# Nanobody mutations against a bacterial XRE family transcriptional regulator

Target, an XRE family transcriptional regulator: MHLQSGETLRALMKQRGFSMARMGRYAGVSQSFIHRLCTGEKRSCKPRTAEHIAEALDVPVSLLFVLKESPTRGRNVHGSSTRKGSAA

Starting nanobody, numbered sequentially along the chain: QVQLVESGGGLVQAGGSLRLSCAASGFTFDNYIMHWYRQAPGKEREWVAAIIIDINSPHYADSVKGRFTISRDNAKNTVYLQMNSLKPEDTAVYYCNVQLQAPSGERYSYWGQGTQVTVSA

Folding the sequences together gives this model.
Amino acid sequence: MHLQSGETLRALMKQRGFSMARMGRYAGVSQSFIHRLCTGEKRSCKPRTAEHIAEALDVPVSLLFVLKESPTRGRNVHGSSTRKGSAA
Amino acid sequence: QVQLVESGGGLVQAGGSLRLSCAASGFTFDNYIMHWYRQAPGKEREWVAAIIIDINSPHYADSVKGRFTISRDNAKNTVYLQMNSLKPEDTAVYYCNVQLQAPSGERYSYWGQGTQVTVSA
Repeated sequence: MHLQSGETLRALMKQRGFSMARMGRYAGVSQSFIHRLCTGEKRSCKPRTAEHIAEALDVPVSLLFVLKESPTRGRNVHGSSTRKGSAA
Repeated sequence: QVQLVESGGGLVQAGGSLRLSCAASGFTFDNYIMHWYRQAPGKEREWVAAIIIDINSPHYADSVKGRFTISRDNAKNTVYLQMNSLKPEDTAVYYCNVQLQAPSGERYSYWGQGTQVTVSA
């Protein structure tokens, strides 16, 4: 999943009373990971992490995140799209 | 008393346009989220669009990006959904929803009664 806006994430967290530490605990990631999402230093995360963040903020996941199809997926029968330049 | 009143629905041919309105009253919070959802008969309710009021930030479901625009009137608590290039698949009852959070931390969600949009082939 790809975060659309770190500023939106930070604004919603403030509105909902979520600290970065609390969000990290809820979503199962470090406080530093949440901070990097808010600043834009990190723009991707696992789908499950995105779902937890959206659940904590009580908004649809599509409001915050978009599904990103990997542009480096090189084949349809290759044994998988497990390669992946993007790691959460 | 929080009230949401949707209007602007109707019957339109495919490729046409409609503008929905959601008039909200009964609350004074300035940091709230207005959503549009839709529900076709026999299907689950689907999120369509939202605007985060305090930062005036619009957001859309992929199925409507480029065709629908959410906006608000600065002078009043009214949110609009401009729907262009309508398809039969857009046929549904459209609901507005407001999400509020009181200073106490309590969260509230309110729904309007809905407005019917029908797109004929």

All structures and binding outcomes here were predicted by computation rather than measured.

## Trial 1: S57->L

S57, in the binder's CDR2, only grazed target T8. The prediction for S57->L was a probable wash, so the starting design remained the incumbent. Leucine packed against T8, and binder H59 gained a hydrogen bond to the same threonine, but the extra contact brought no evident benefit.

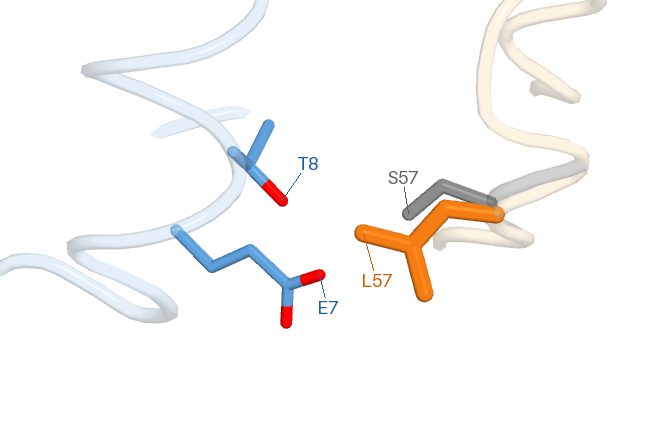
S57->L near target E7 and T8, old binder overlaid on the new pose, with the old side chain gray, the new one orange and target residues blue. These views use one predicted model apiece and draw its polar contacts as dashes; the text follows the consensus of the predictions, so the two can differ.

## Trial 2: I52->V

I52, also in CDR2, packed against L12 on a target helix. In the model, I52->V likely left complex formation unaffected, and it was not kept. The shorter valine just brushed target T8, L12 and L63, while binder I55 gained packing on T8, perhaps compensating.

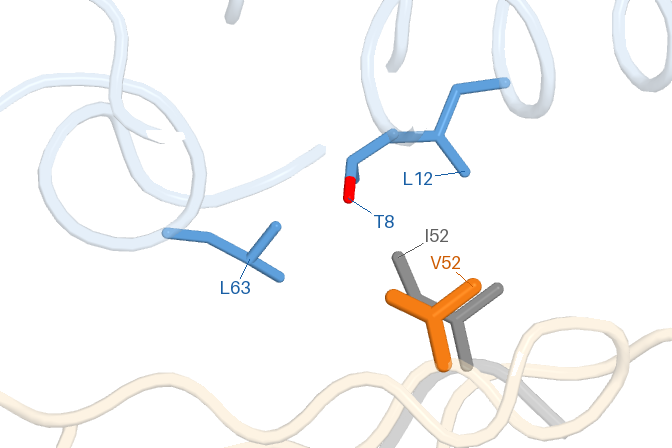
I52->V with target T8, L12 and L63.

## Trial 3: S57->N and Q101->R

Binder S57 lay at the edge of target T8, while Q101 in CDR3 hydrogen-bonded to the backbone of target Q15 and packed against R16. Relative to the incumbent, the pair was predicted to be detrimental to binding and was dropped. No reliable pose emerged. An arginine beside target R16 could have been repelled, but neither mutation was tested alone.

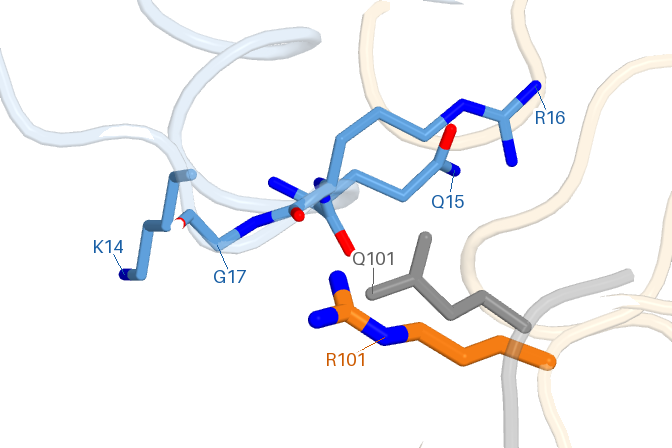
Q101->R laid onto the earlier pose, with target K14, Q15, R16 and G17.

## Trial 4: R107->Y

R107 in CDR3 packed against target R16, despite their like charges, and hydrogen-bonded to the backbone of target A56. The R107->Y variant looked like a worse binder in the prediction, and arginine stayed. The model could not place the variant confidently. Arginine's flexible reach and hydrogen bonding may have mattered more than relieving the repulsion.

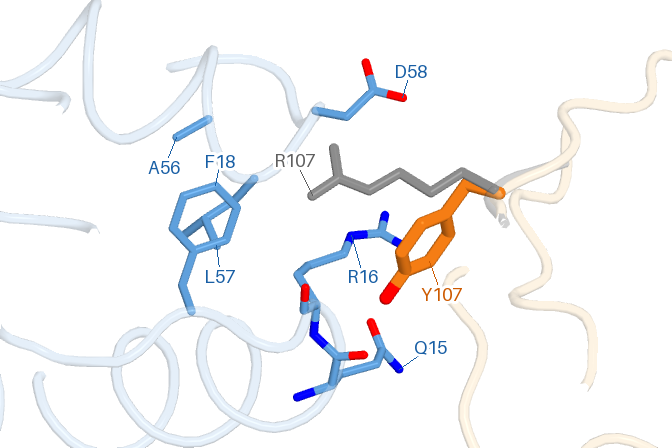
R107->Y laid onto the earlier pose, with target Q15, R16, F18, A56, L57 and D58.

## Trial 5: N31->S

N31 in CDR1 rested against target Q15. N31->S came out as a probable wash for predicted binding, leaving the incumbent in place. Serine hydrogen-bonded to Q15 instead, so one small, neutral polar residue apparently stood in for another.

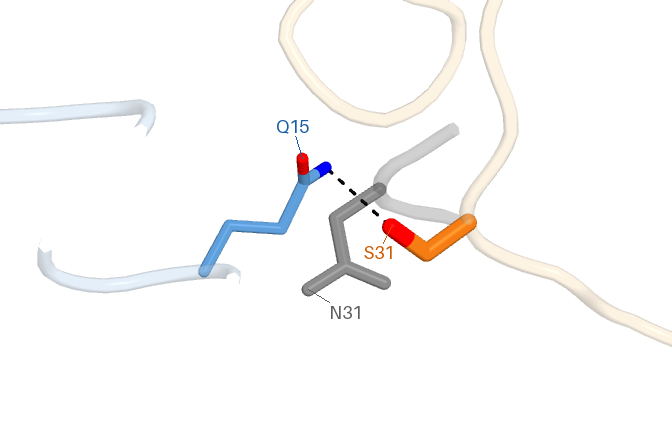
N31->S with target Q15.

## Trial 6: Y32->S and L100->S

Y32 in CDR1 made only glancing contact with target Q15, and L100 in CDR3 had no consistent target contact. Together the mutations were predicted to leave complex formation unaffected, and neither was kept. S32 still skimmed Q15, S100 made no lasting contact, and binder N31 lost its packing on Q15. Neither large side chain seemed essential at this stage.

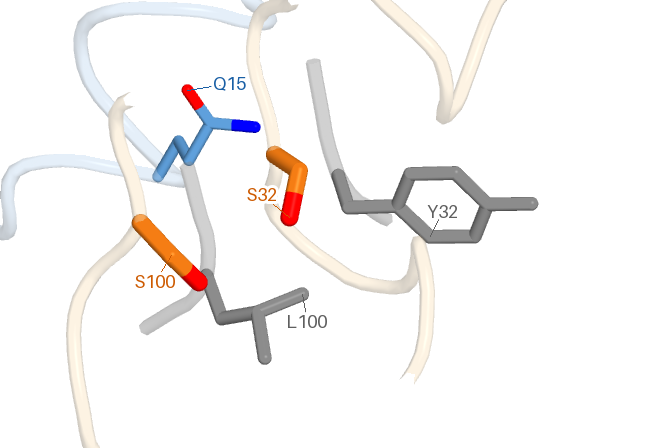
Y32->S and L100->S with target Q15.

## Trial 7: I52->L

This trial returned to binder I52, which lay against target L12. I52->L was computed to be neutral for binding relative to the incumbent, which stood. Leucine preserved the L12 packing, although the pose shifted and binder R107 lost its hydrogen bond to the target A56 backbone. As with valine, a modest aliphatic side chain seemed sufficient.

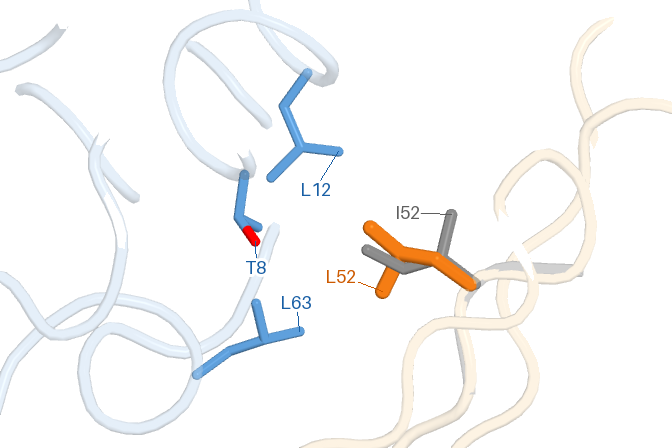
I52->L with target T8, L12 and L63, the old binder overlaid on the new pose.

## Trial 8: F29->Y and S57->K

F29 in CDR1 had no regular contact with the target, and binder S57 scarcely reached target T8. The double mutant looked like a better binder in the model and became the incumbent. K57 formed a salt bridge with target E7, while Y29 stayed out of contact. Binder I52 gained packing on target T8 and H59 a hydrogen bond to it, while R107 lost its bond to the target A56 backbone. The charge pair is a plausible explanation, but a contribution from Y29 cannot be excluded.

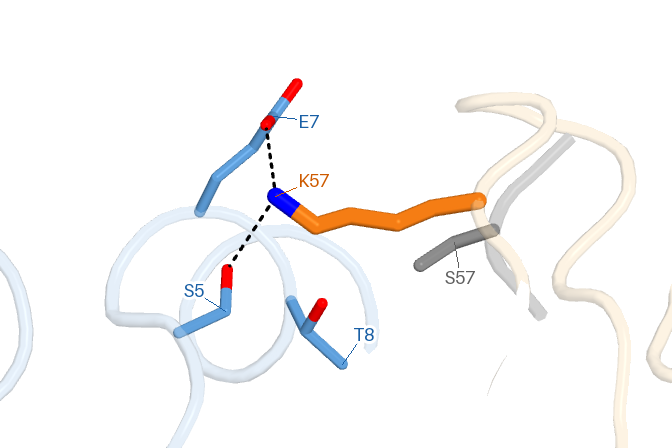
S57->K with target S5, E7 and T8.

## Trial 9: A50->E

A50 in CDR2 lightly touched target L63. The prediction for A50->E was a probable impairment, and a large one, so alanine stayed. No dependable pose was found. Glutamate presumably pushed bulk and charge against the hydrophobic patch of target P60 and L63, where a carboxylate would shed water without finding a partner.

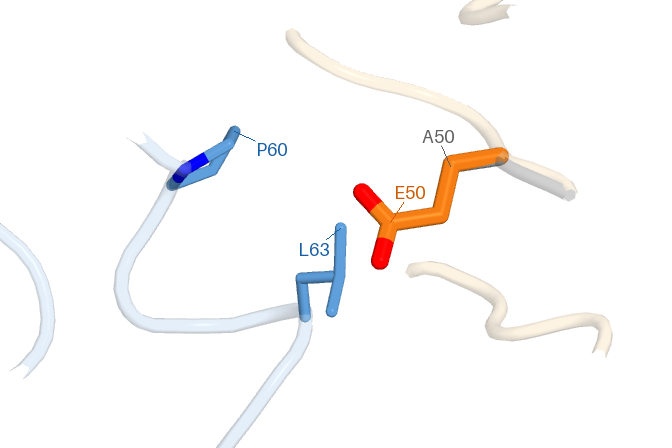
A50->E laid onto the earlier pose, with target P60 and L63.

## Trial 10: I55->A

I55 in CDR2 packed along a target helix, against E7, T8 and A11. I55->A likely disfavored complex formation in the model and was discarded. The variant had no convincing pose. A lone methyl group probably could not cover the helix surface that isoleucine had buried.

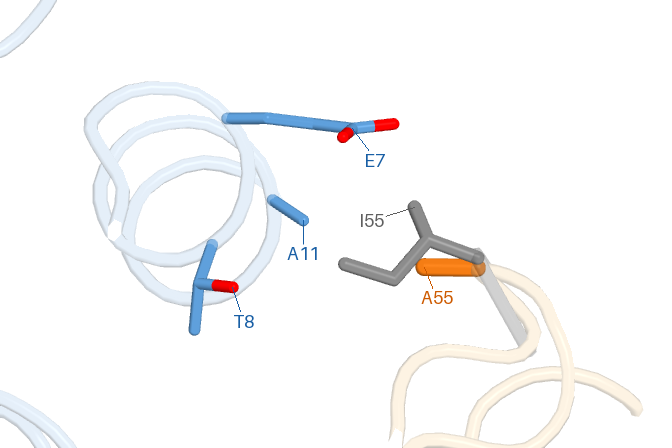
I55->A laid onto the earlier pose, with target E7, T8 and A11.

## Trial 11: H59->P

H59, at the end of CDR2, hydrogen-bonded to target T8 and packed on both T8 and L63. Relative to the incumbent, H59->P was predicted to be beneficial for binding, and it was carried forward.

Proline kept only the L63 contact, and the pose shifted. Binder Y37 now packed on target P60, I52 reached target L63, and the I53 backbone hydrogen-bonded to target Q15. Binder N31 lost its packing on Q15, I52 left T8, and the salt bridge from K57 to target E7 disappeared. Better seating on the hydrophobic patch seems to have outweighed these losses.

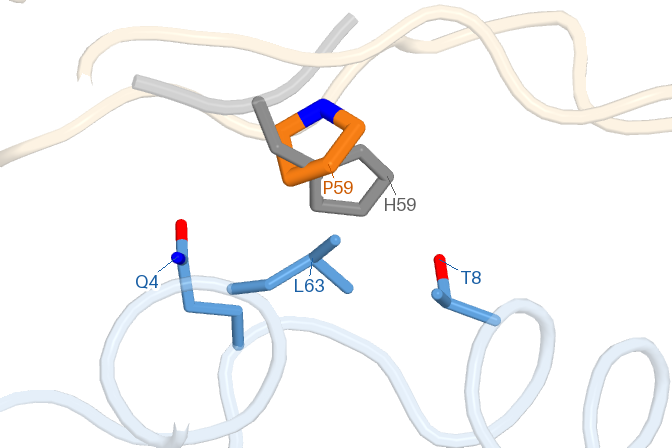
H59->P with target Q4, T8 and L63.

## Trial 12: P58->L

Binder P58, next to the new proline, had no persistent target contact. The P58->L variant looked like a better binder by prediction and took over as incumbent. Leucine made no steady contact either, but the pose moved again. Binder N31 gained packing and hydrogen bonding with target Q15, and the Y32 backbone bonded to Q15 as well. The binder's I53 backbone let go of Q15, and I55 lost target A11. The effect was presumably indirect, perhaps from freeing a backbone constrained by consecutive prolines.

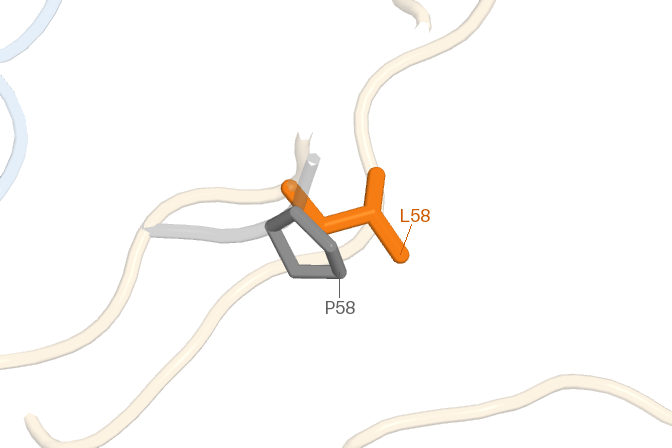
P58->L, with no target residue close enough to draw.

## Trial 13: D54->S

D54 in CDR2 was in marginal contact with target E7. D54->S was a probable wash in the prediction and was not adopted. Serine brushed target A11, while hydrogen bonds from the binder's N56 backbone to target E7 and from Q101 to target R16 were lost. Removing an acid near E7 might have been expected to help, but any relief was small or offset.

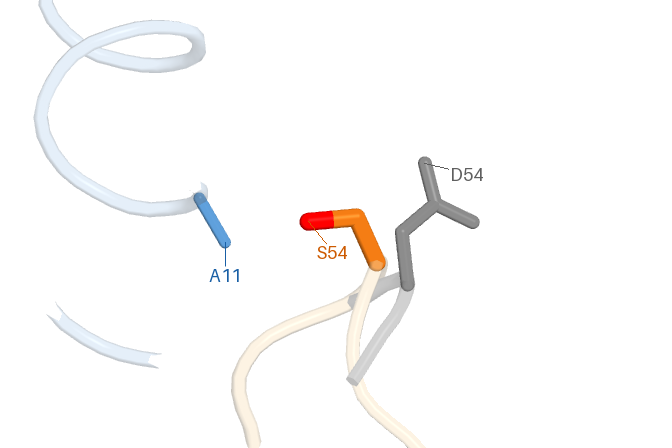
D54->S with target A11.

## Trial 14: L100->M

Binder L100 still made no sustained target contact. L100->M was predicted to disfavor complex formation, so leucine remained. Methionine also stayed off the target, yet binder N31 and the Y32 backbone lost hydrogen bonds to target Q15, and the I53 backbone regained one. Binder I55 traded target E7 for A11. This partly undid trial 12, suggesting an indirect effect on the loops. Serine had been tolerated here alongside Y32->S, but before the CDR1 hydrogen bonds formed.

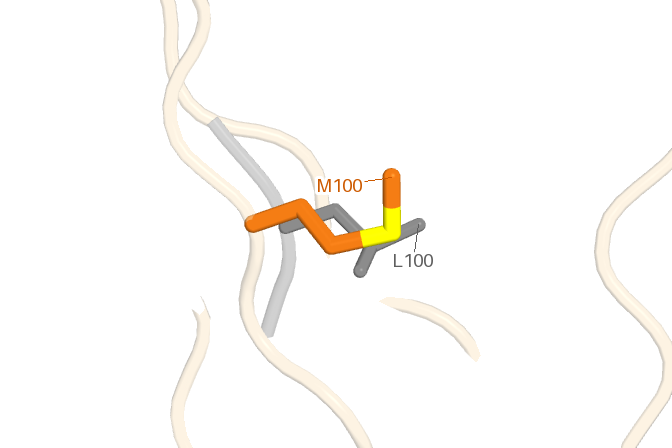
L100->M, with no target residue near enough to draw.

## Trial 15: Y32->W

Binder Y32 now hydrogen-bonded to target Q15 through its backbone. Y32->W was computed to be beneficial for binding relative to the incumbent, and the variant replaced it. Tryptophan kept that bond, while binder Q101 lost its hydrogen bond to target R16. The contacts do not explain the gain, though the larger ring may have steadied CDR1.

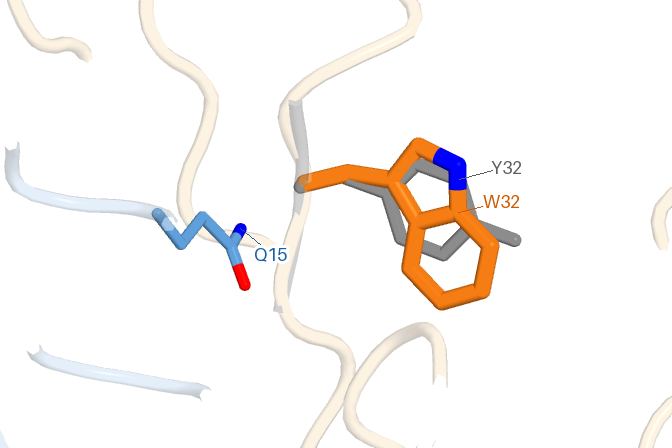
Y32->W with target Q15, the old binder overlaid on the new pose.

## Trial 16: E106->R

E106 in CDR3 did not regularly meet the target. In the model, the E106->R variant looked like neither a better nor a worse binder, and the incumbent was retained. Arginine found no stable partner either, so the charge reversal was probably too far from the interface to matter.

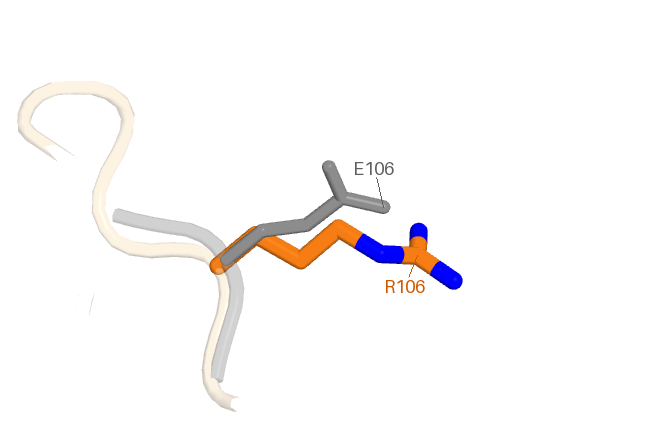
E106->R, the old binder overlaid on the new pose, with no target residue close enough to draw.

## Trial 17: N31->E

Binder N31 now packed against target Q15 and hydrogen-bonded to both its backbone and its side chain. The prediction for N31->E was a probable severe impairment, and asparagine stayed. Glutamate hardly reached Q15, and the pose shifted. The binder's W32 backbone lost its bond to Q15, while the I53 backbone gained one and I55 returned to target A11. Unlike asparagine or serine, glutamate's side chain cannot donate a hydrogen bond, and its length may also have been a poor fit.

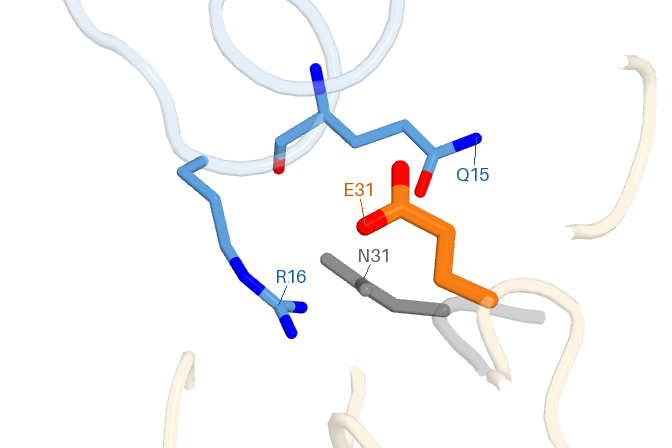
N31->E with target Q15 and R16.

## Trial 18: I52->Y

Binder I52 packed against both target L12 and L63. I52->Y was predicted to disfavor complex formation strongly and was rejected. No credible pose remained. Since valine and leucine had been tolerated earlier, the likely problem was a rigid ring and polar hydroxyl in a space suited to a smaller aliphatic group.

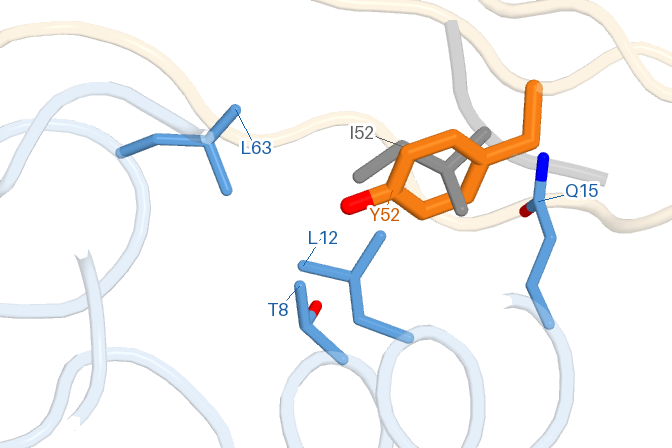
I52->Y laid onto the earlier pose, with target T8, L12, Q15 and L63.

## The final design

The best design was the one from trial 15, carrying F29->Y, Y32->W, S57->K, P58->L and H59->P. It was predicted to bind far better than the starting nanobody, with a confidently modelled interface.

Final sequence: QVQLVESGGGLVQAGGSLRLSCAASGFTYDNWIMHWYRQAPGKEREWVAAIIIDINKLPYADSVKGRFTISRDNAKNTVYLQMNSLKPEDTAVYYCNVQLQAPSGERYSYWGQGTQVTVSA

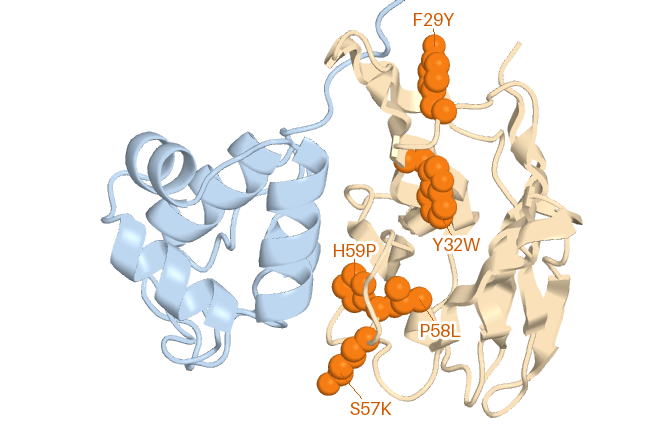
The final complex, with the target pale blue, the binder pale orange and side chains that differ from the start as orange spheres.

## What this target wants from a binder

The predictions favor close hydrophobic cover of target L12, P60 and L63. Binder I33 and I52 met L12, framework Y37 and W47 met P60, and W47, I52 and P59 converged on L63. In CDR2, the preference was for a small residue at 50, a moderate aliphatic one at 52, proline at 59 with leucine before it, and enough bulk at 55 to lie against target E7 and T8.

Around that core, the predictions favor hydrogen bonds to target Q15, from a short, neutral polar side chain at binder 31 and the backbone at 32, where tryptophan did best. Target D58 took a backbone hydrogen bond from binder Q99 and a salt bridge from R107, an arginine worth keeping despite the nearby target R16. The binder's N56 backbone and K65 added hydrogen bonds to target E7 and Q4, respectively, whereas the K57 salt bridge appeared dispensable.

The predictions argue most strongly against glutamate at binder 31 or 50 and tyrosine at 52. They also disfavor alanine at 55, tyrosine at 107 and, less certainly because it was never tested alone, arginine at 101. Positions away from the target deserve care too, since mutations at binder 58 and 100 moved predicted binding in opposite directions without making steady contact.